Client: The target, a bacterial four-helix bundle protein, has exposed leucines and aromatic rings bordered by arginines and glutamates. How can a minibinder cover the greasy patch while accommodating both charges?

Target: MEKTEYIFDFERLEVYQKSLEFLLSIYRITRPLPREYQFSLADQLRRAGLSILNNLAEGSGKLSKKEKAQFYKTSLNSARECVPMLTVLVREKQIVEGTHQTMREEVVHIANMLGRLIAALE

Starting binder: SDADEDIEELIRLLLRLRFARPAGEASASDEARRAFRRAERIIRRLARDPENKEHAEQQVRLFLPPGSPAARALLEVARSS

Folding the sequences together gives this model.
Amino acid sequence: MEKTEYIFDFERLEVYQKSLEFLLSIYRITRPLPREYQFSLADQLRRAGLSILNNLAEGSGKLSKKEKAQFYKTSLNSARECVPMLTVLVREKQIVEGTHQTMREEVVHIANMLGRLIAALE
Amino acid sequence: SDADEDIEELIRLLLRLRFARPAGEASASDEARRAFRRAERIIRRLARDPENKEHAEQQVRLFLPPGSPAARALLEVARSS
């Protein structure tokens, strides 16, 4: 018996799917961090990652282009916030160079997709 | 592929619950109920280990509005397991 699942419109967006995978990557790298990071940098990185998705979902539900763009810009700002936090983690030897490179490329890709979404609304 | 996969699936389900909008769509309401039941089962499984229980509780608190009915119910599932 095949189970039919409802899929929200934003779940079909490539940028949402990539942002979800990025968020899961954040959880993978932050779970094992030393306890001193868990309530500071790790928490901040998780919240920034979540904010990307929340603002994509909120924006996709708006009817006006102006409101959509406002939410997508907030999503873009949240994606940009992840960059320095990932840099700190690699400089503190908490993630390896390869992981940092991969996640940075994910953020750049997400940011570019968000930029195109915002531009299309203008 | 065990607790990590459960945490990842829980995050996906919590996002669905966070954005569940039942207005005008019966299938969205059904999906929210199914997502809740799946999250409940995953949390019970994770709660068998104290460290995984803590992680599950952290995800519920992060992804769902504080004090929401879904958040309260799922946190109770974790604590009572």
């Amino acid at each position: 018996m095949e189970k039919t699942e409802y899929i929200f419109d934003f779940e079909r967006l490539e940028v949402y799917q990539k942002s979800l995978e990025f968020l899961l990557s954040i959880y993978r790298i932050t779970r094992p961090l030393p306890r001193e990071y868990q309530f500071s940098l790790a928490d901040q990185l998780r919240r920034a990652g979540l904010s990307i998705l929340n603002n994509l979902a909120e924006g996709s539900g708006k009817l006006s282009k102006k409101e959509k763009a406002q939410f997508y810009k907030t999503s873009l700002n949240s994606a940009r916030e992840c960059v320095p936090m990932l840099t700190v983690l690699v400089r503190e030897k908490q993630i390896v160079e390869g992981t940092h490179q991969t996640m940075r490329e994910e953020v750049v890709h997400i940011a570019n997709m968000l930029g195109r979404l915002i531009a299309a609304l203008e | 592929s065990d607790a990590d996969e459960d945490i990842e699936e829980l995050i996906r389900l919590l996002l669905r619950l966070r954005f569940a909008r039942p207005a005008g769509e019966a299938s969205a309401s059904d999906e929210a109920r199914r997502a809740f039941r799946r999250a409940e089962r995953i949390i019970r499984r994770l709660a068998r280990d104290p460290e995984n229980k803590e992680h599950a509780e952290q995800q519920v608190r992060l992804f769902l509005p504080p004090g929401s009915p879904a958040a309260r119910a799922l946190l109770e599932v974790a604590r009572s397991s």

Consultant: All the structures and outcomes here are computed, and none is measured. We compare each design with the incumbent, the best binder so far.

Client: What does Ile11→Leu do in the binder's first helix?

Consultant: Predicted affinity increases, making this the incumbent. Leucine keeps the contacts with target Leu24 and Tyr27 and adds Leu23, while binder Arg12 loses its salt bridge to target Glu21. A snugger hydrophobic fit is possible but uncertain.

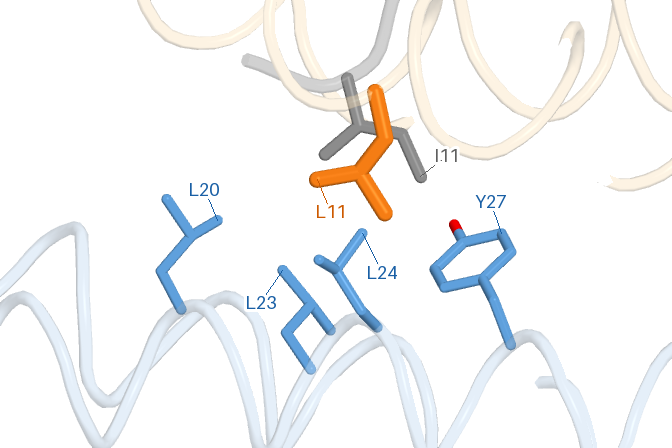
Ile11→Leu near target Leu23, Leu24 and Tyr27, with the old side chain gray, the new one orange and target residues blue. Only one of the repeated predictions is pictured each time, with dashes for its possible hydrogen bonds; the text follows the consensus of the predictions, so the two can differ.

Client: And Ile7→Val, one turn earlier?

Consultant: It ranks much higher and is kept. Both side chains lie against target Arg31, and binder Arg16 loses a salt bridge to target Glu5. The contacts don't explain so large a gain.

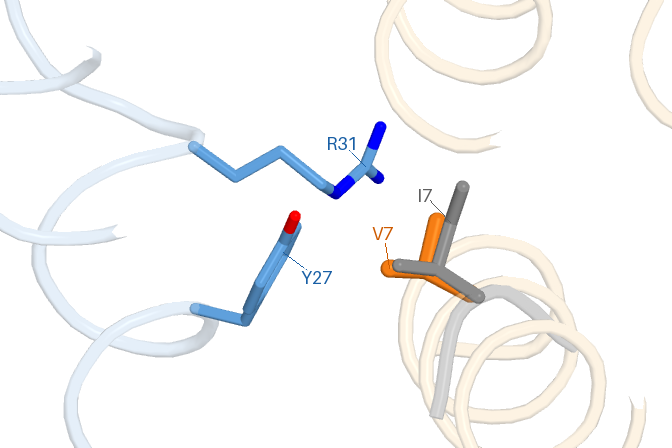
Ile7→Val beside target Tyr27 and Arg31.

Client: What about Glu8→Asp with Leu11→Ile?

Consultant: The pair is computed to be favorable, and both carry forward. The shorter acid still touches target Leu24 and pairs with Arg28, which binder Asp4 now also contacts. The restored isoleucine keeps all of leucine's partners, so reaching target Leu23 doesn't require leucine. Neither mutation can be credited alone.

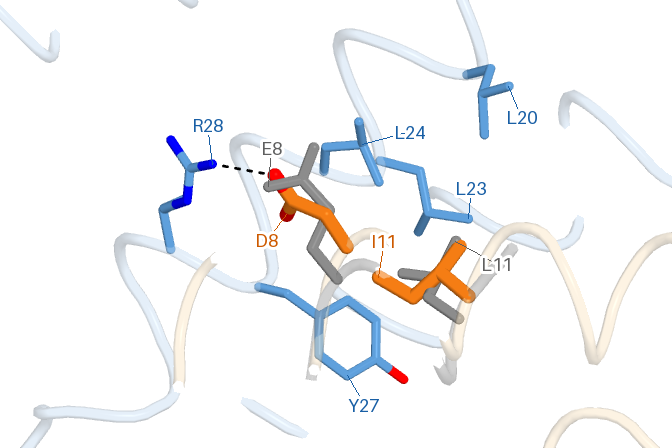
Glu8→Asp and Leu11→Ile near target Leu23, Leu24, Tyr27 and Arg28.

Client: Arg12→Glu with Leu62→Ala?

Consultant: Predicted affinity decreases sharply. Position 12 trades a salt bridge with target Glu21 for contact with Leu20. In the third helix, leucine rests on target Arg46, Arg47 and Leu50, whereas alanine only grazes Leu50. Lost nonpolar coverage is a plausible cause, though the charge reversal may contribute.

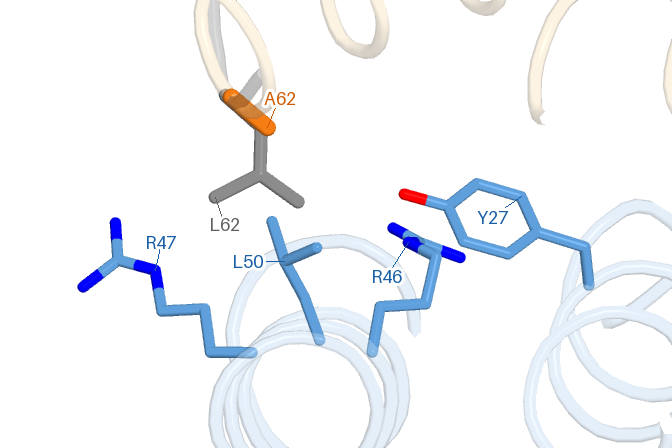
Leu62→Ala near target Arg46, Arg47 and Leu50.

Client: How does Asn52→Asp fare?

Consultant: Its rank is essentially unchanged, so the incumbent stays. A hydrogen bond to target Arg31 becomes a salt bridge, perhaps gaining little because charged groups must shed water to pair.

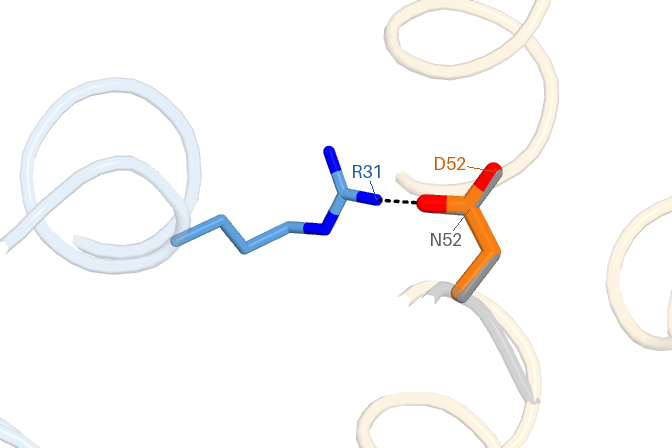
Asn52→Asp beside target Arg31.

Client: And Arg18→Glu?

Consultant: It is far inferior by the score. Arginine donates a hydrogen bond to target Asn54, which the shorter, negative glutamate cannot do. That may matter, but the new complex has no reliable placement to inspect.

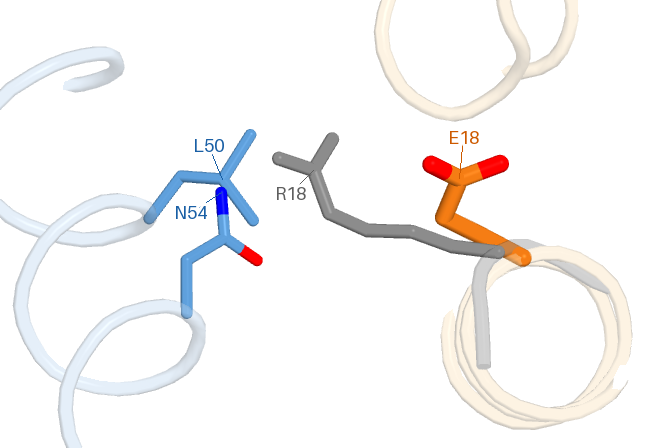
Arg18→Glu near target Leu50 and Asn54.

Client: Glu25→Asp together with Gln59→Leu?

Consultant: Predicted affinity holds level, and neither is adopted. The binder's loop loses a faint contact with target Tyr6, while leucine lies on target Tyr27 as glutamine does. Extra hydrophobicity there brings no evident benefit.

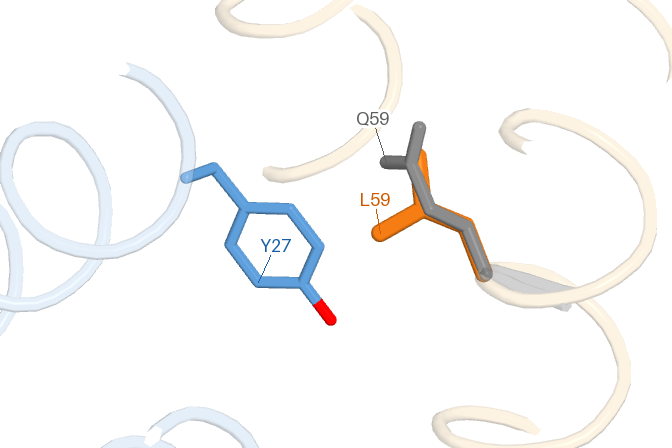
Gln59→Leu against target Tyr27.

Client: What about Glu31→Arg with Leu62→Phe?

Consultant: They are predicted to destabilize the complex greatly. In the second helix, arginine replaces a like-charge approach to target Glu5 with a salt bridge and touches Ile7, but gives up the backbone hydrogen bond to Tyr6. Phenylalanine keeps leucine's partners, while binder Val7, Ile11 and Arg16 each lose a contact. Either bulkier side chain might be shifting the fit.

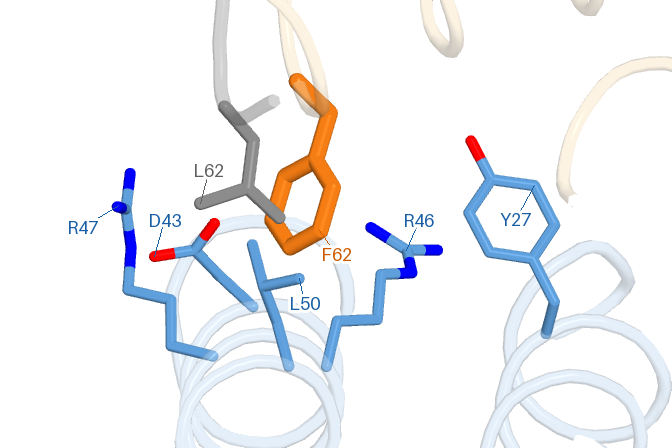
Leu62→Phe near target Arg46, Arg47 and Leu50.

Client: Asp8→Thr with Phe63→Met?

Consultant: This design ranks much lower. Threonine cannot form aspartate's salt bridge to target Arg28. Methionine keeps target Leu50 but loses Leu23 and Tyr27, both covered by the phenylalanine ring. Either loss could be responsible.

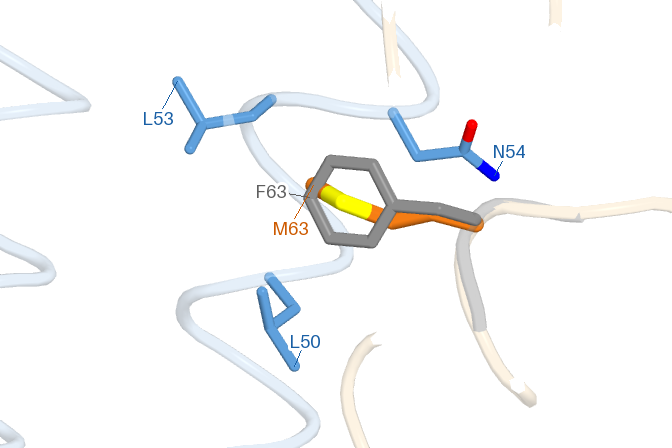
Phe63→Met near target Leu50, Leu53 and Asn54, with the old binder overlaid on the new pose.

Client: Pro22→Lys with Glu31→Ser?

Consultant: This pair is superior by the score and becomes the incumbent. Lysine pairs with target Glu58, where proline has no lasting contact. Serine hydrogen-bonds to target Glu5, replacing an acid that probably repels it. Binder Arg34 also pairs with that glutamate, and binder Ala28 meets target Tyr6.

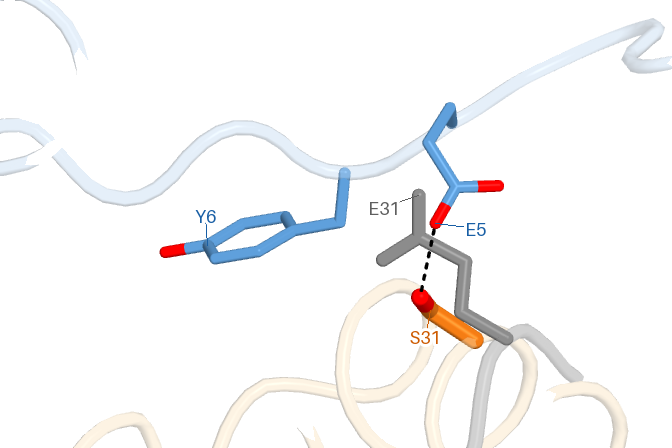
Glu31→Ser beside target Glu5 and Tyr6.

Client: What happens with Lys22→Ser?

Consultant: The ranking hardly moves, and lysine stays. The salt bridge to target Glu58 disappears at little cost, suggesting that the previous gain owes more to binder Ser31, or to removing proline.

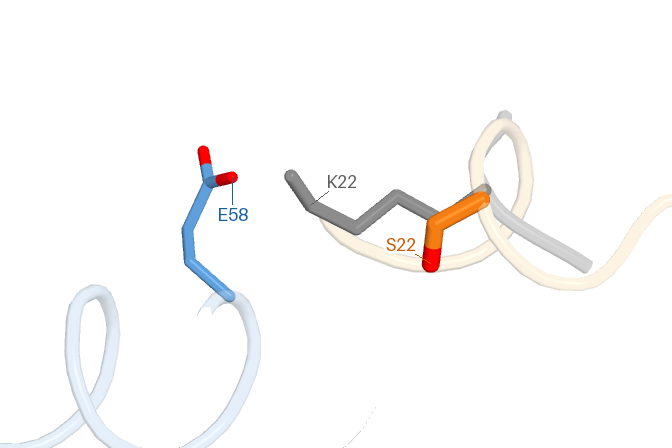
Lys22→Ser near target Glu58.

Client: Arg16→His with Phe19→Leu?

Consultant: Together they are computed to be highly unfavorable. Histidine loses arginine's salt bridges to target Glu5 and Glu11 and its hydrogen bond to the Tyr6 backbone. Leucine retains target Phe8 and Phe10 but no longer reaches Tyr16, Asn54 or Ala57. Both positions may need the longer reach.

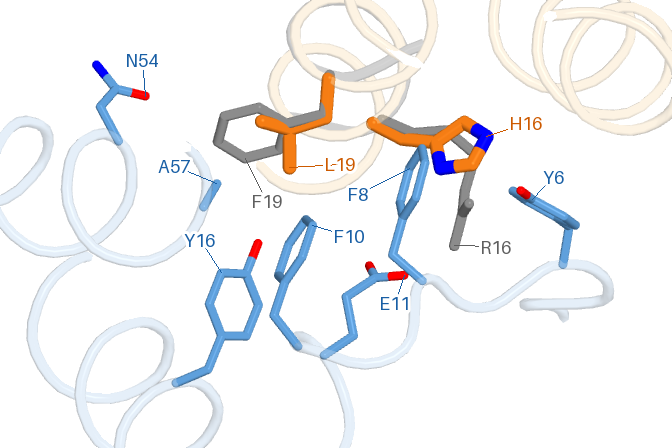
Arg16→His and Phe19→Leu near target Tyr6, Phe8, Phe10, Glu11 and Tyr16.

Client: Glu9→Arg with Ser27→Gly?

Consultant: Predicted affinity is about the same, so the incumbent remains. Neither residue at position 9 engages the target steadily, and serine and glycine both merely brush target Tyr6.

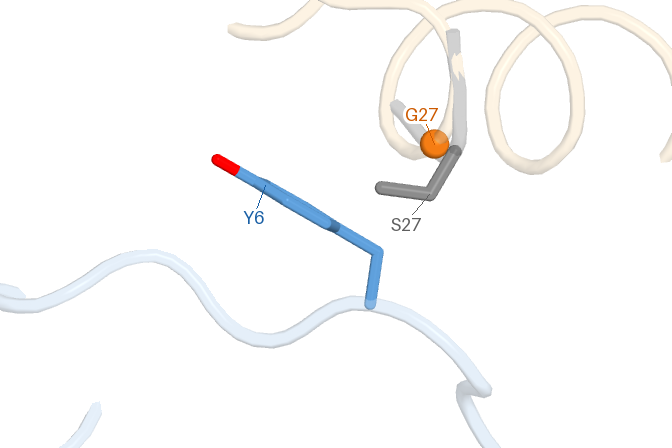
Ser27→Gly beside target Tyr6.

Client: And Leu15→Gly?

Consultant: Predicted affinity decreases steeply. Leucine sits against target Leu53, and glycine both removes that side chain and tends to loosen helices. Either effect could contribute, but the new binding geometry is too uncertain to tell.

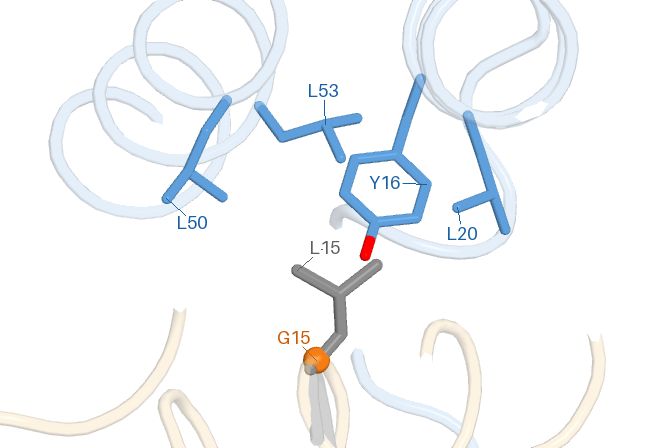
Leu15→Gly near target Tyr16, Leu20, Leu50 and Leu53.

Client: Ser31→Val with Phe63→Tyr?

Consultant: The design ranks lower. Valine exchanges the hydrogen bond to target Glu5 for contact with Tyr6 and Phe8. Tyrosine keeps target Leu23 and Leu50 but loses Tyr27. Its hydroxyl may suit this greasy patch poorly, though the two effects aren't separated.

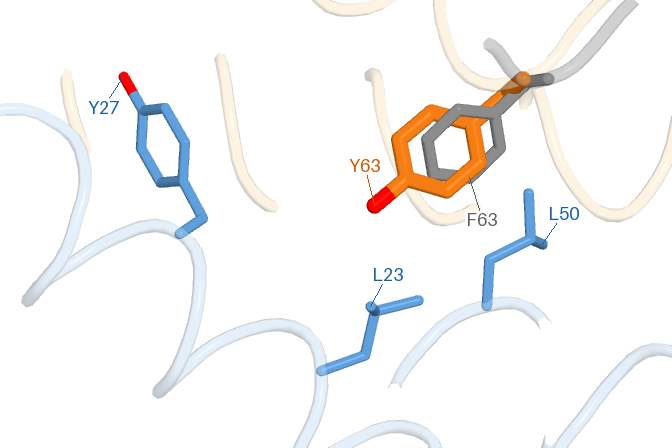
Phe63→Tyr near target Leu23, Tyr27 and Leu50.

Client: Asp4→Tyr with Ala20→Glu?

Consultant: They are far inferior by the score. Tyrosine removes the charge that pairs with target Arg31, and glutamate puts a charge where alanine skims target Phe8. Both are plausible liabilities, but the model cannot place this binder with confidence.

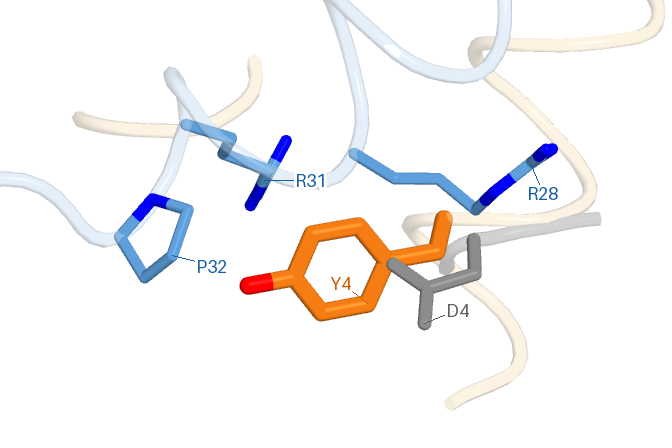
Asp4→Tyr near target Arg28, Arg31 and Pro32.

Client: Which design is best overall?

Consultant: The one carrying Ile7→Val, Glu8→Asp, Pro22→Lys and Glu31→Ser, with position 11 back at isoleucine. It ranks far higher than the start, and its interface is predicted with confidence.

Final binder: SDADEDVDELIRLLLRLRFARKAGEASASDSARRAFRRAERIIRRLARDPENKEHAEQQVRLFLPPGSPAARALLEVARSS

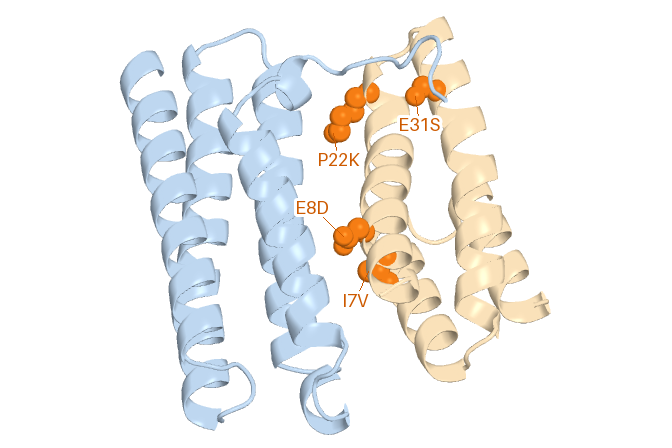
The final complex, with the target pale blue, the binder pale orange and side chains that differ from the start as orange spheres.

Client: What does this target want from a binder?

Consultant: The predictions favor a nonpolar center. Binder Ile11, Leu15, Leu62 and Phe63 cover target Leu23, Leu24, Tyr27, Leu50 and Leu53, while binder Phe19 meets the target's aromatic cluster of Phe8, Phe10 and Tyr16. Position 7 does better with valine than isoleucine.

Around that center, they favor acids at binder positions 4 and 8, facing target Arg31 and Arg28, and arginines at 16 and 18, facing target Glu5, Glu11 and Asn54. A small, neutral hydrogen-bond donor at binder position 31 appears to suit target Glu5.

The clearest things to avoid are glycine at binder position 15 and glutamate at 18. Replacing binder Phe19, Leu62 or Phe63 also looks risky, though that evidence comes from paired mutations. Salt bridges from binder positions 22 and 52 add little predicted affinity.